The target is a bacterial CopZ zinc binding domain-containing protein.

Target sequence: MEERAPSHESCCKIKTTTCPCPVCGNAGRKVTALTLDQHVPQHLRASIGEDAAFCLNPECEVVYCNPQGFVIKRGETLRLITIKDAGDEVLVCYCFEHSRGDLRRDIVKTGTTDIPERIRAQVKAGVCDCERKNPQGACCLGNVTAAINEIKGEIS

Starting minibinder sequence: DEKEIKKQYKKIIKKYKKLLKKQKTKKGKKKVKKKFLAELQEFYDENFDNEDDYDFFKNNVFYYLYVYGDDFDQDFIIEIYNHFKNQ

This is the structural model for those sequences.
Amino acid sequence: MEERAPSHESCCKIKTTTCPCPVCGNAGRKVTALTLDQHVPQHLRASIGEDAAFCLNPECEVVYCNPQGFVIKRGETLRLITIKDAGDEVLVCYCFEHSRGDLRRDIVKTGTTDIPERIRAQVKAGVCDCERKNPQGACCLGNVTAAINEIKGEIS
Amino acid sequence: DEKEIKKQYKKIIKKYKKLLKKQKTKKGKKKVKKKFLAELQEFYDENFDNEDDYDFFKNNVFYYLYVYGDDFDQDFIIEIYNHFKNQ
């Protein structure tokens, strides 16, 4: 893949821990090399660099961006992205590999799911690697909660 | 700063976990949950004013809700989510 030319300078504002997405203008959450190494394919890894952000807008196809204006879009990452990609195979928790489908099967069968409680137990046991494994570089429990709410709304 | 905001959310959640444990009735639990949501909203309003701040809230407060608020049932955690997702 060829390096994309920078097209936007506003992403470079230094005062915040976020970098606005150069495509949609919405917030970007800074991520570390640990996250990028897990989700960015080798041929794009040098181009995105070490100062990248995750685009938080679920309606935007950008996953990662950097201050130079380089973007990585959905479909270009090594794994499907919870808030960007559709489908039951998409993970909502990457540490413990729970999918949207796992949540749906539980909720269809019983009206609820114990997946958040199982995640909590593993976090209390000190088995959590969210900075590395979650494409957003953050705890998955917010996304899990959002997915449960969404699935319950679909079934009702 | 982020560390101080995290500490204050942790304190609020632990406070209402204790208050909820003291309640013996459904009505008492409902009153405590209402006060908890109001205090979360007040703290959110004092400290957050954009979408970047909601990402911080979502990724950190729900962590604390599950880790320190294990007496909060899932329906209440979903209620909190729905309350804030439109902020």

All structures and effects here were computed by a prediction model, and none has been confirmed by experiment.

Step 1, Y63T+V67A, scored far below the starting design, the first incumbent. In the binder's third helix, Y63 had rested against target V123 and C139, while V67 grazed target R120, V123 and K124. With both side chains shortened, the model could not place the binder reliably. Lost nonpolar surface was a plausible cause.

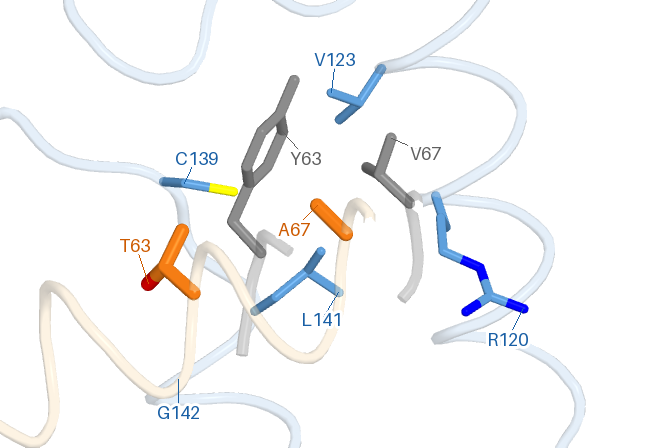
Y63T+V67A near target R120, V123 and C139, with old side chains gray, new ones orange and target residues blue. Throughout, dashed lines are the polar contacts of just the one model drawn; the text counts only contacts that most of the models share.

Step 2, E2N+Y66F+D70Q, also had a strongly negative predicted effect. Binder Y66, in helix 3, had lain against target P116, R120 and L141 and hydrogen-bonded to T145. Binder D70, in the following loop, had formed a salt bridge with target K124, and binder E2 had only brushed target T17. The mutations removed a hydroxyl and two negative charges, and no dependable pose remained to show which loss mattered.

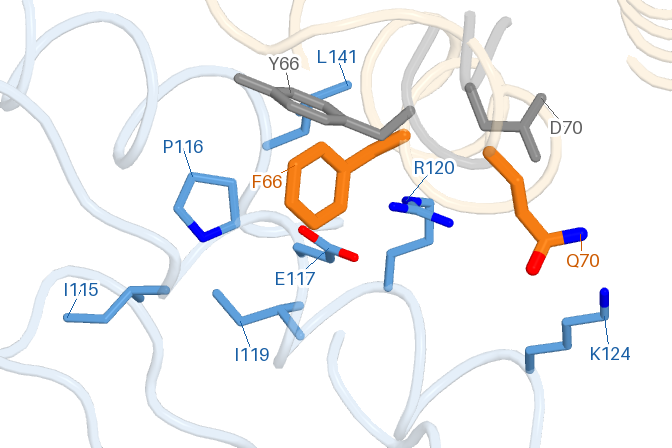
Y66F+D70Q beside target P116, R120, K124 and L141.

Step 3, D55Y+F56E, scored above the incumbent and replaced it. Both positions lay in helix 3. Binder D55 had paired with target R29, while F56 had no stable partner. Now E56 took over that salt bridge and reached target K13, I14 and T16, and Y55 kept the contact with target L56 while adding a hydrogen bond to Q136. Moving the acid along by one residue apparently let both positions contribute.

The pose shifted too. In binder helix 1, E2 and K6 engaged target I14 and K10 paired with target E9, while binder K58 and N59 lost contacts with target G142 and A138.

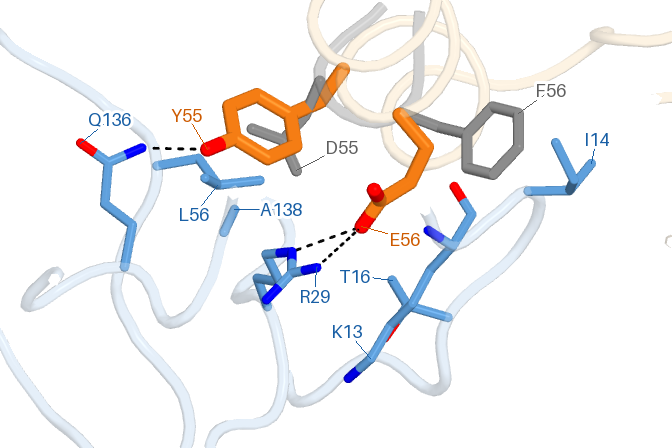
D55Y+F56E among target K13, I14, R29, L56 and Q136.

Step 4, N59Q+Y66F, fell far below the new incumbent. Binder residue 59 was marginal to the interface before and after. F66 still met target P116 and L141, but without a hydroxyl it could not hydrogen-bond to T145, and binder E2 and K6 let go of target I14. The hydroxyl was a reasonable suspect, although Y66F was never tested alone.

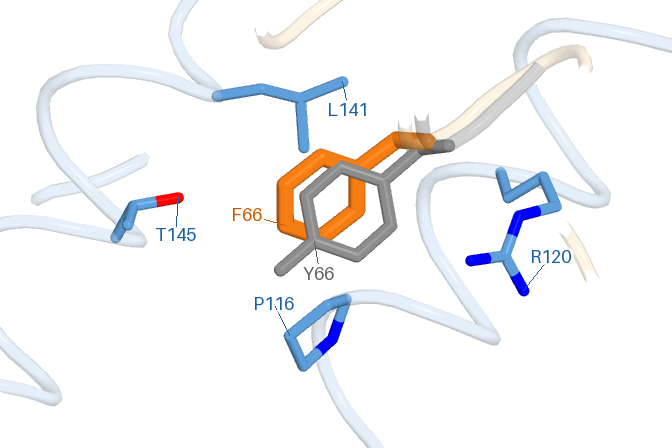
Y66F with target P116, R120, L141 and T145.

For step 5, K10Y+D53F+D70E, the predicted effect was strongly negative. The longer binder E70 formed salt bridges with both target R120 and K124, where D70 had bridged only to R120. However, binder Y10 lost the pairing with target E9, F53 lost the contact with target K15, and helix 1 loosened from target I14. These losses may have outweighed the added bridge.

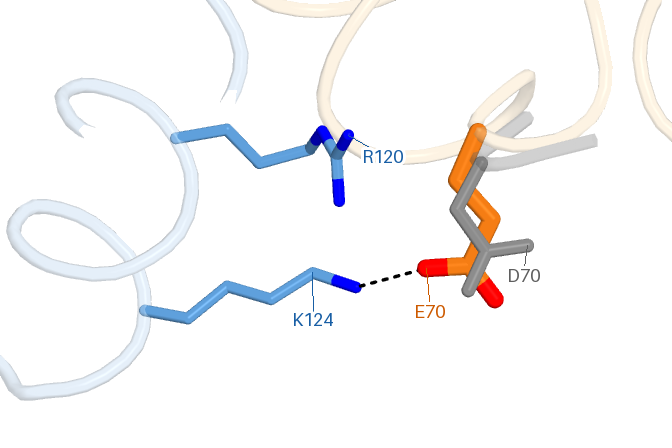
D70E beside target R120 and K124.

Step 6, Y63H, scored about level with the incumbent and was not kept. In the shifted pose, binder Y63 had touched target H8, E9, C12 and C139 and hydrogen-bonded to the E9 backbone. Histidine retained only the two cysteines, and other contacts came and went. A smaller ring against those cysteines seemed sufficient.

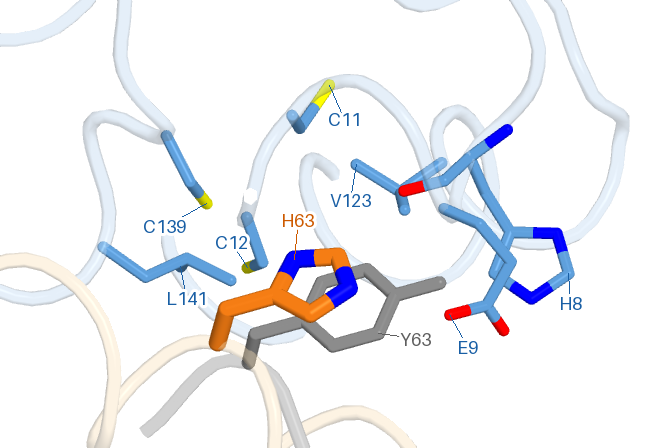
Y63H near target H8, E9, C12 and C139.

Step 7, F62Y+Y66E, landed far below the incumbent. Binder F62, one helical turn from Y66, had covered target L141, G142 and T145. The mutant yielded no trustworthy placement. Although glutamate might seem a match for target R120, it could hardly replace a ring against P116 and L141, and the new hydroxyl at 62 may have added to the cost.

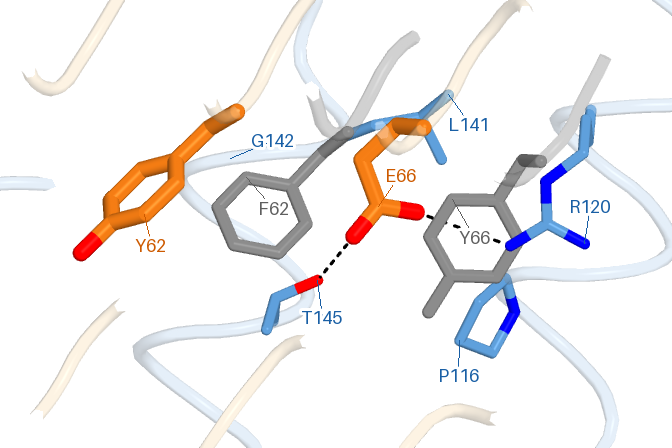
F62Y+Y66E facing target P116, R120, L141, G142 and T145.

The predicted effect of step 8, E2D+F62Y, was strongly negative as well. Binder Y62 touched the same target residues as phenylalanine, so its contacts revealed no defect. Binder E2 had rested on target I14 and hydrogen-bonded to its backbone, whereas the shorter D2 did neither, and binder K6, K10 and D53 also lost contacts. Insufficient reach at position 2 may have contributed, but the two mutations were not separated.

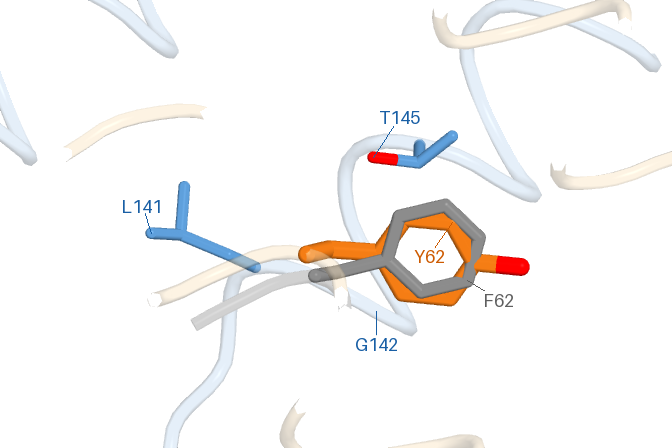
F62Y against target L141, G142 and T145.

Step 9, D52Y, scored below the incumbent. Binder D52, early in helix 3, had hydrogen-bonded to target T18. Tyrosine instead spread across target I14, A27, G28 and R29, while binder D53, E56 and N60 lost contacts with target K15, I14 and C12, respectively. In this sequence, the ring's new contacts apparently did not repay those given up.

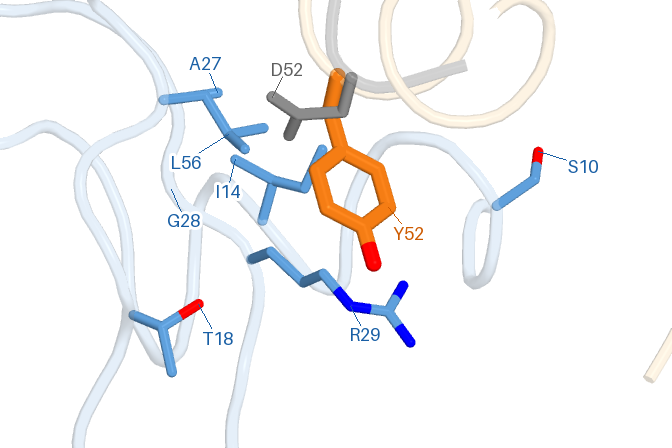
D52Y among target I14, T18, A27, G28 and R29.

Step 10, F62E, had a large negative predicted effect and left the binder's position uncertain. This single mutation isolated binder position 62. Glycine has no side chain, so target G142 offered a flat spot beside L141 and T145 that suited a ring. A carboxylate there would probably lose water without gaining a charged partner.

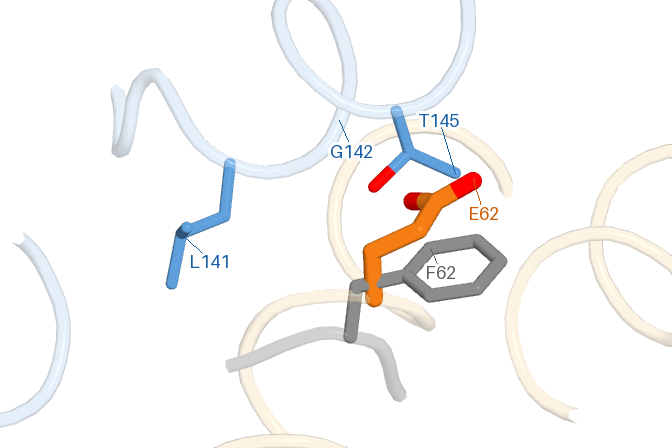
F62E facing target L141, G142 and T145.

With step 11, E2H, the design scored below the incumbent. Binder H2 made no lasting contact, forfeiting the hydrogen bond to the target I14 backbone, and binder I5 and E56 also left I14. Together with E2D, this suggested that glutamate's length and carboxylate helped secure the start of helix 1.

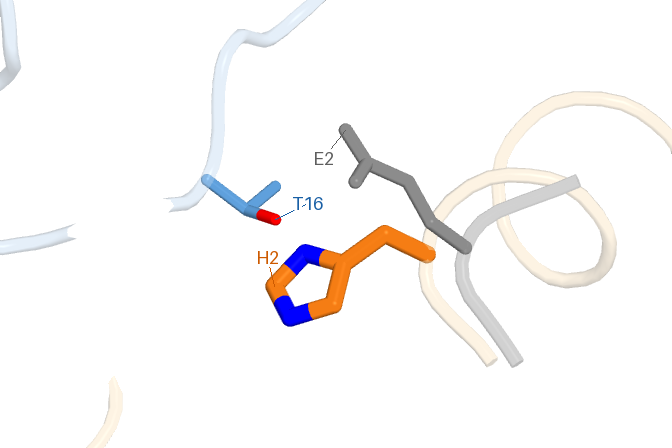
E2H near target T16, with the old binder laid onto the new pose.

Step 12, E2Y+F62L, came in far below the incumbent. Binder Y2 lay against target I14 and K15 but lacked the backbone hydrogen bond. Binder L62 kept only target T145, giving up L141 and G142. Being hydrophobic was perhaps not enough at 62, though the mutation at 2 could have shared the blame.

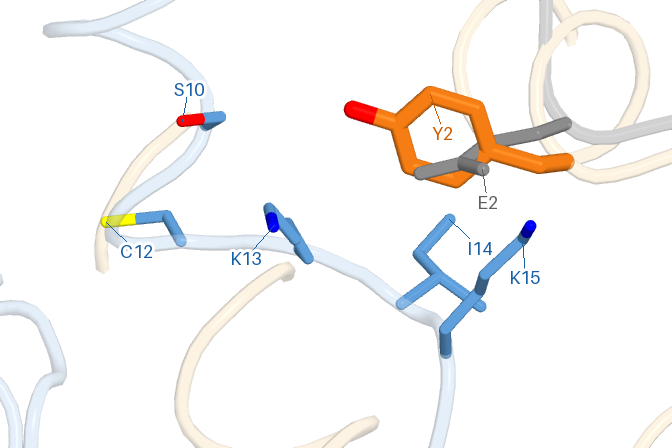
E2Y beside target K13, I14 and K15.

Step 13, Q74V, produced a strongly negative predicted effect. In binder helix 4, Q74 had hydrogen-bonded to target T112 and the backbone of T113. Valine could make neither bond and touched target P116 and I148 instead, while binder K6, K10 and E56 lost contacts farther away. The glutamine amide probably anchored this end of the interface in a way nonpolar contact could not.

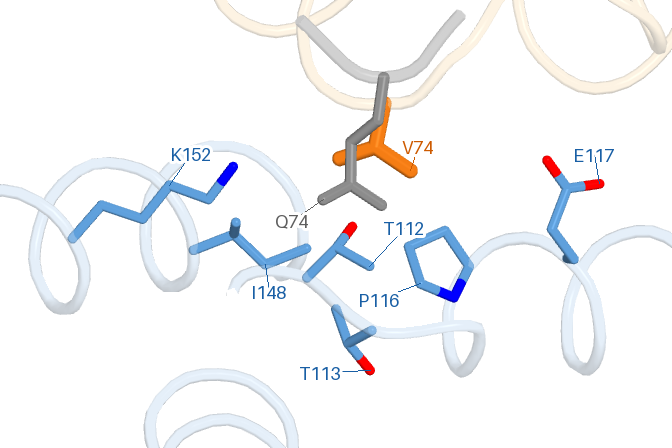
Q74V near target T112, T113, P116 and I148.

Step 14, D1S+D52Y+V61L, scored above the incumbent and was carried forward. Binder position 1, at the terminus, and position 61, in helix 3, had no consistent target contact before or after. Binder Y52 now lay against target T18, without aspartate's hydrogen bond, and binder D53, E56 and N60 each lost a contact. The contacts did not explain the gain. Since D52Y alone had been unfavorable, one or both companions evidently mattered, perhaps by adjusting how the binder held its helices.

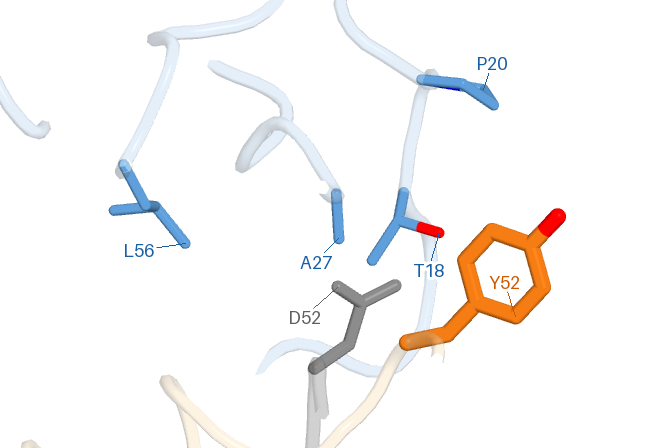
D52Y near target T18, P20, A27 and L56.

For step 15, Y54R, the predicted effect was positive, and the mutation was kept. Neither residue at this helix 3 position held a contact with the target, but nearby binder E51 gained one with target N26. Any benefit was presumably indirect, since arginine favors helices and could interact with the binder's own acidic side chains.

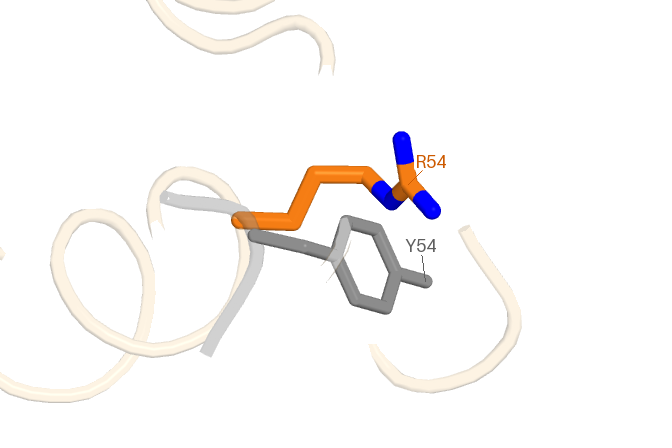
Y54R, with no target residue close enough to be drawn.

That incumbent was the best design overall. It carried D1S+D52Y+Y54R+D55Y+F56E+V61L, scored far above the start and had a confidently predicted interface.

Final minibinder sequence: SEKEIKKQYKKIIKKYKKLLKKQKTKKGKKKVKKKFLAELQEFYDENFDNEYDRYEFKNNLFYYLYVYGDDFDQDFIIEIYNHFKNQ

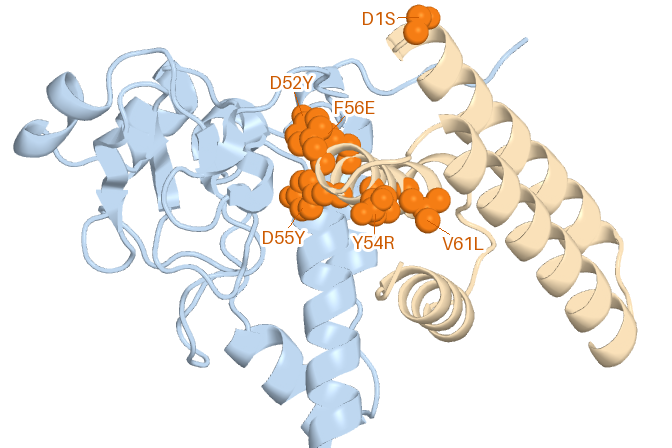
The whole final complex, with the target pale blue, the binder pale orange and side chains that differ from the start as orange spheres.

For this target, the predictions favored a row of aromatic rings on binder helix 3: F62 over target L141, G142 and T145, Y66 against target P116, R120 and L141, and tyrosine or histidine at 63 against target C12 and C139. Earlier in that helix, they favored binder Y55 by target L56 and Q136, together with E56 paired with target R29. Binder Y52 ultimately touched target K15, T18, A27, R29 and L56, but it appeared in an improved design only with accompanying mutations.

Polar side chains held the edges. The predictions favored glutamate at binder position 2, by target I14, and glutamine at 74, bonding to target T112 and T113. The rest of the helix 4 face was never varied: binder D75 paired with target K152, I78 and Y81 covered the target helix from T145 to N149, and N82 hydrogen-bonded to N149.

The clearest things to avoid were a charge at binder position 62 and the loss of the amide at 74, followed by histidine at 2. Every design that replaced F62 or Y66, even conservatively, scored far below its incumbent, although most carried other mutations too.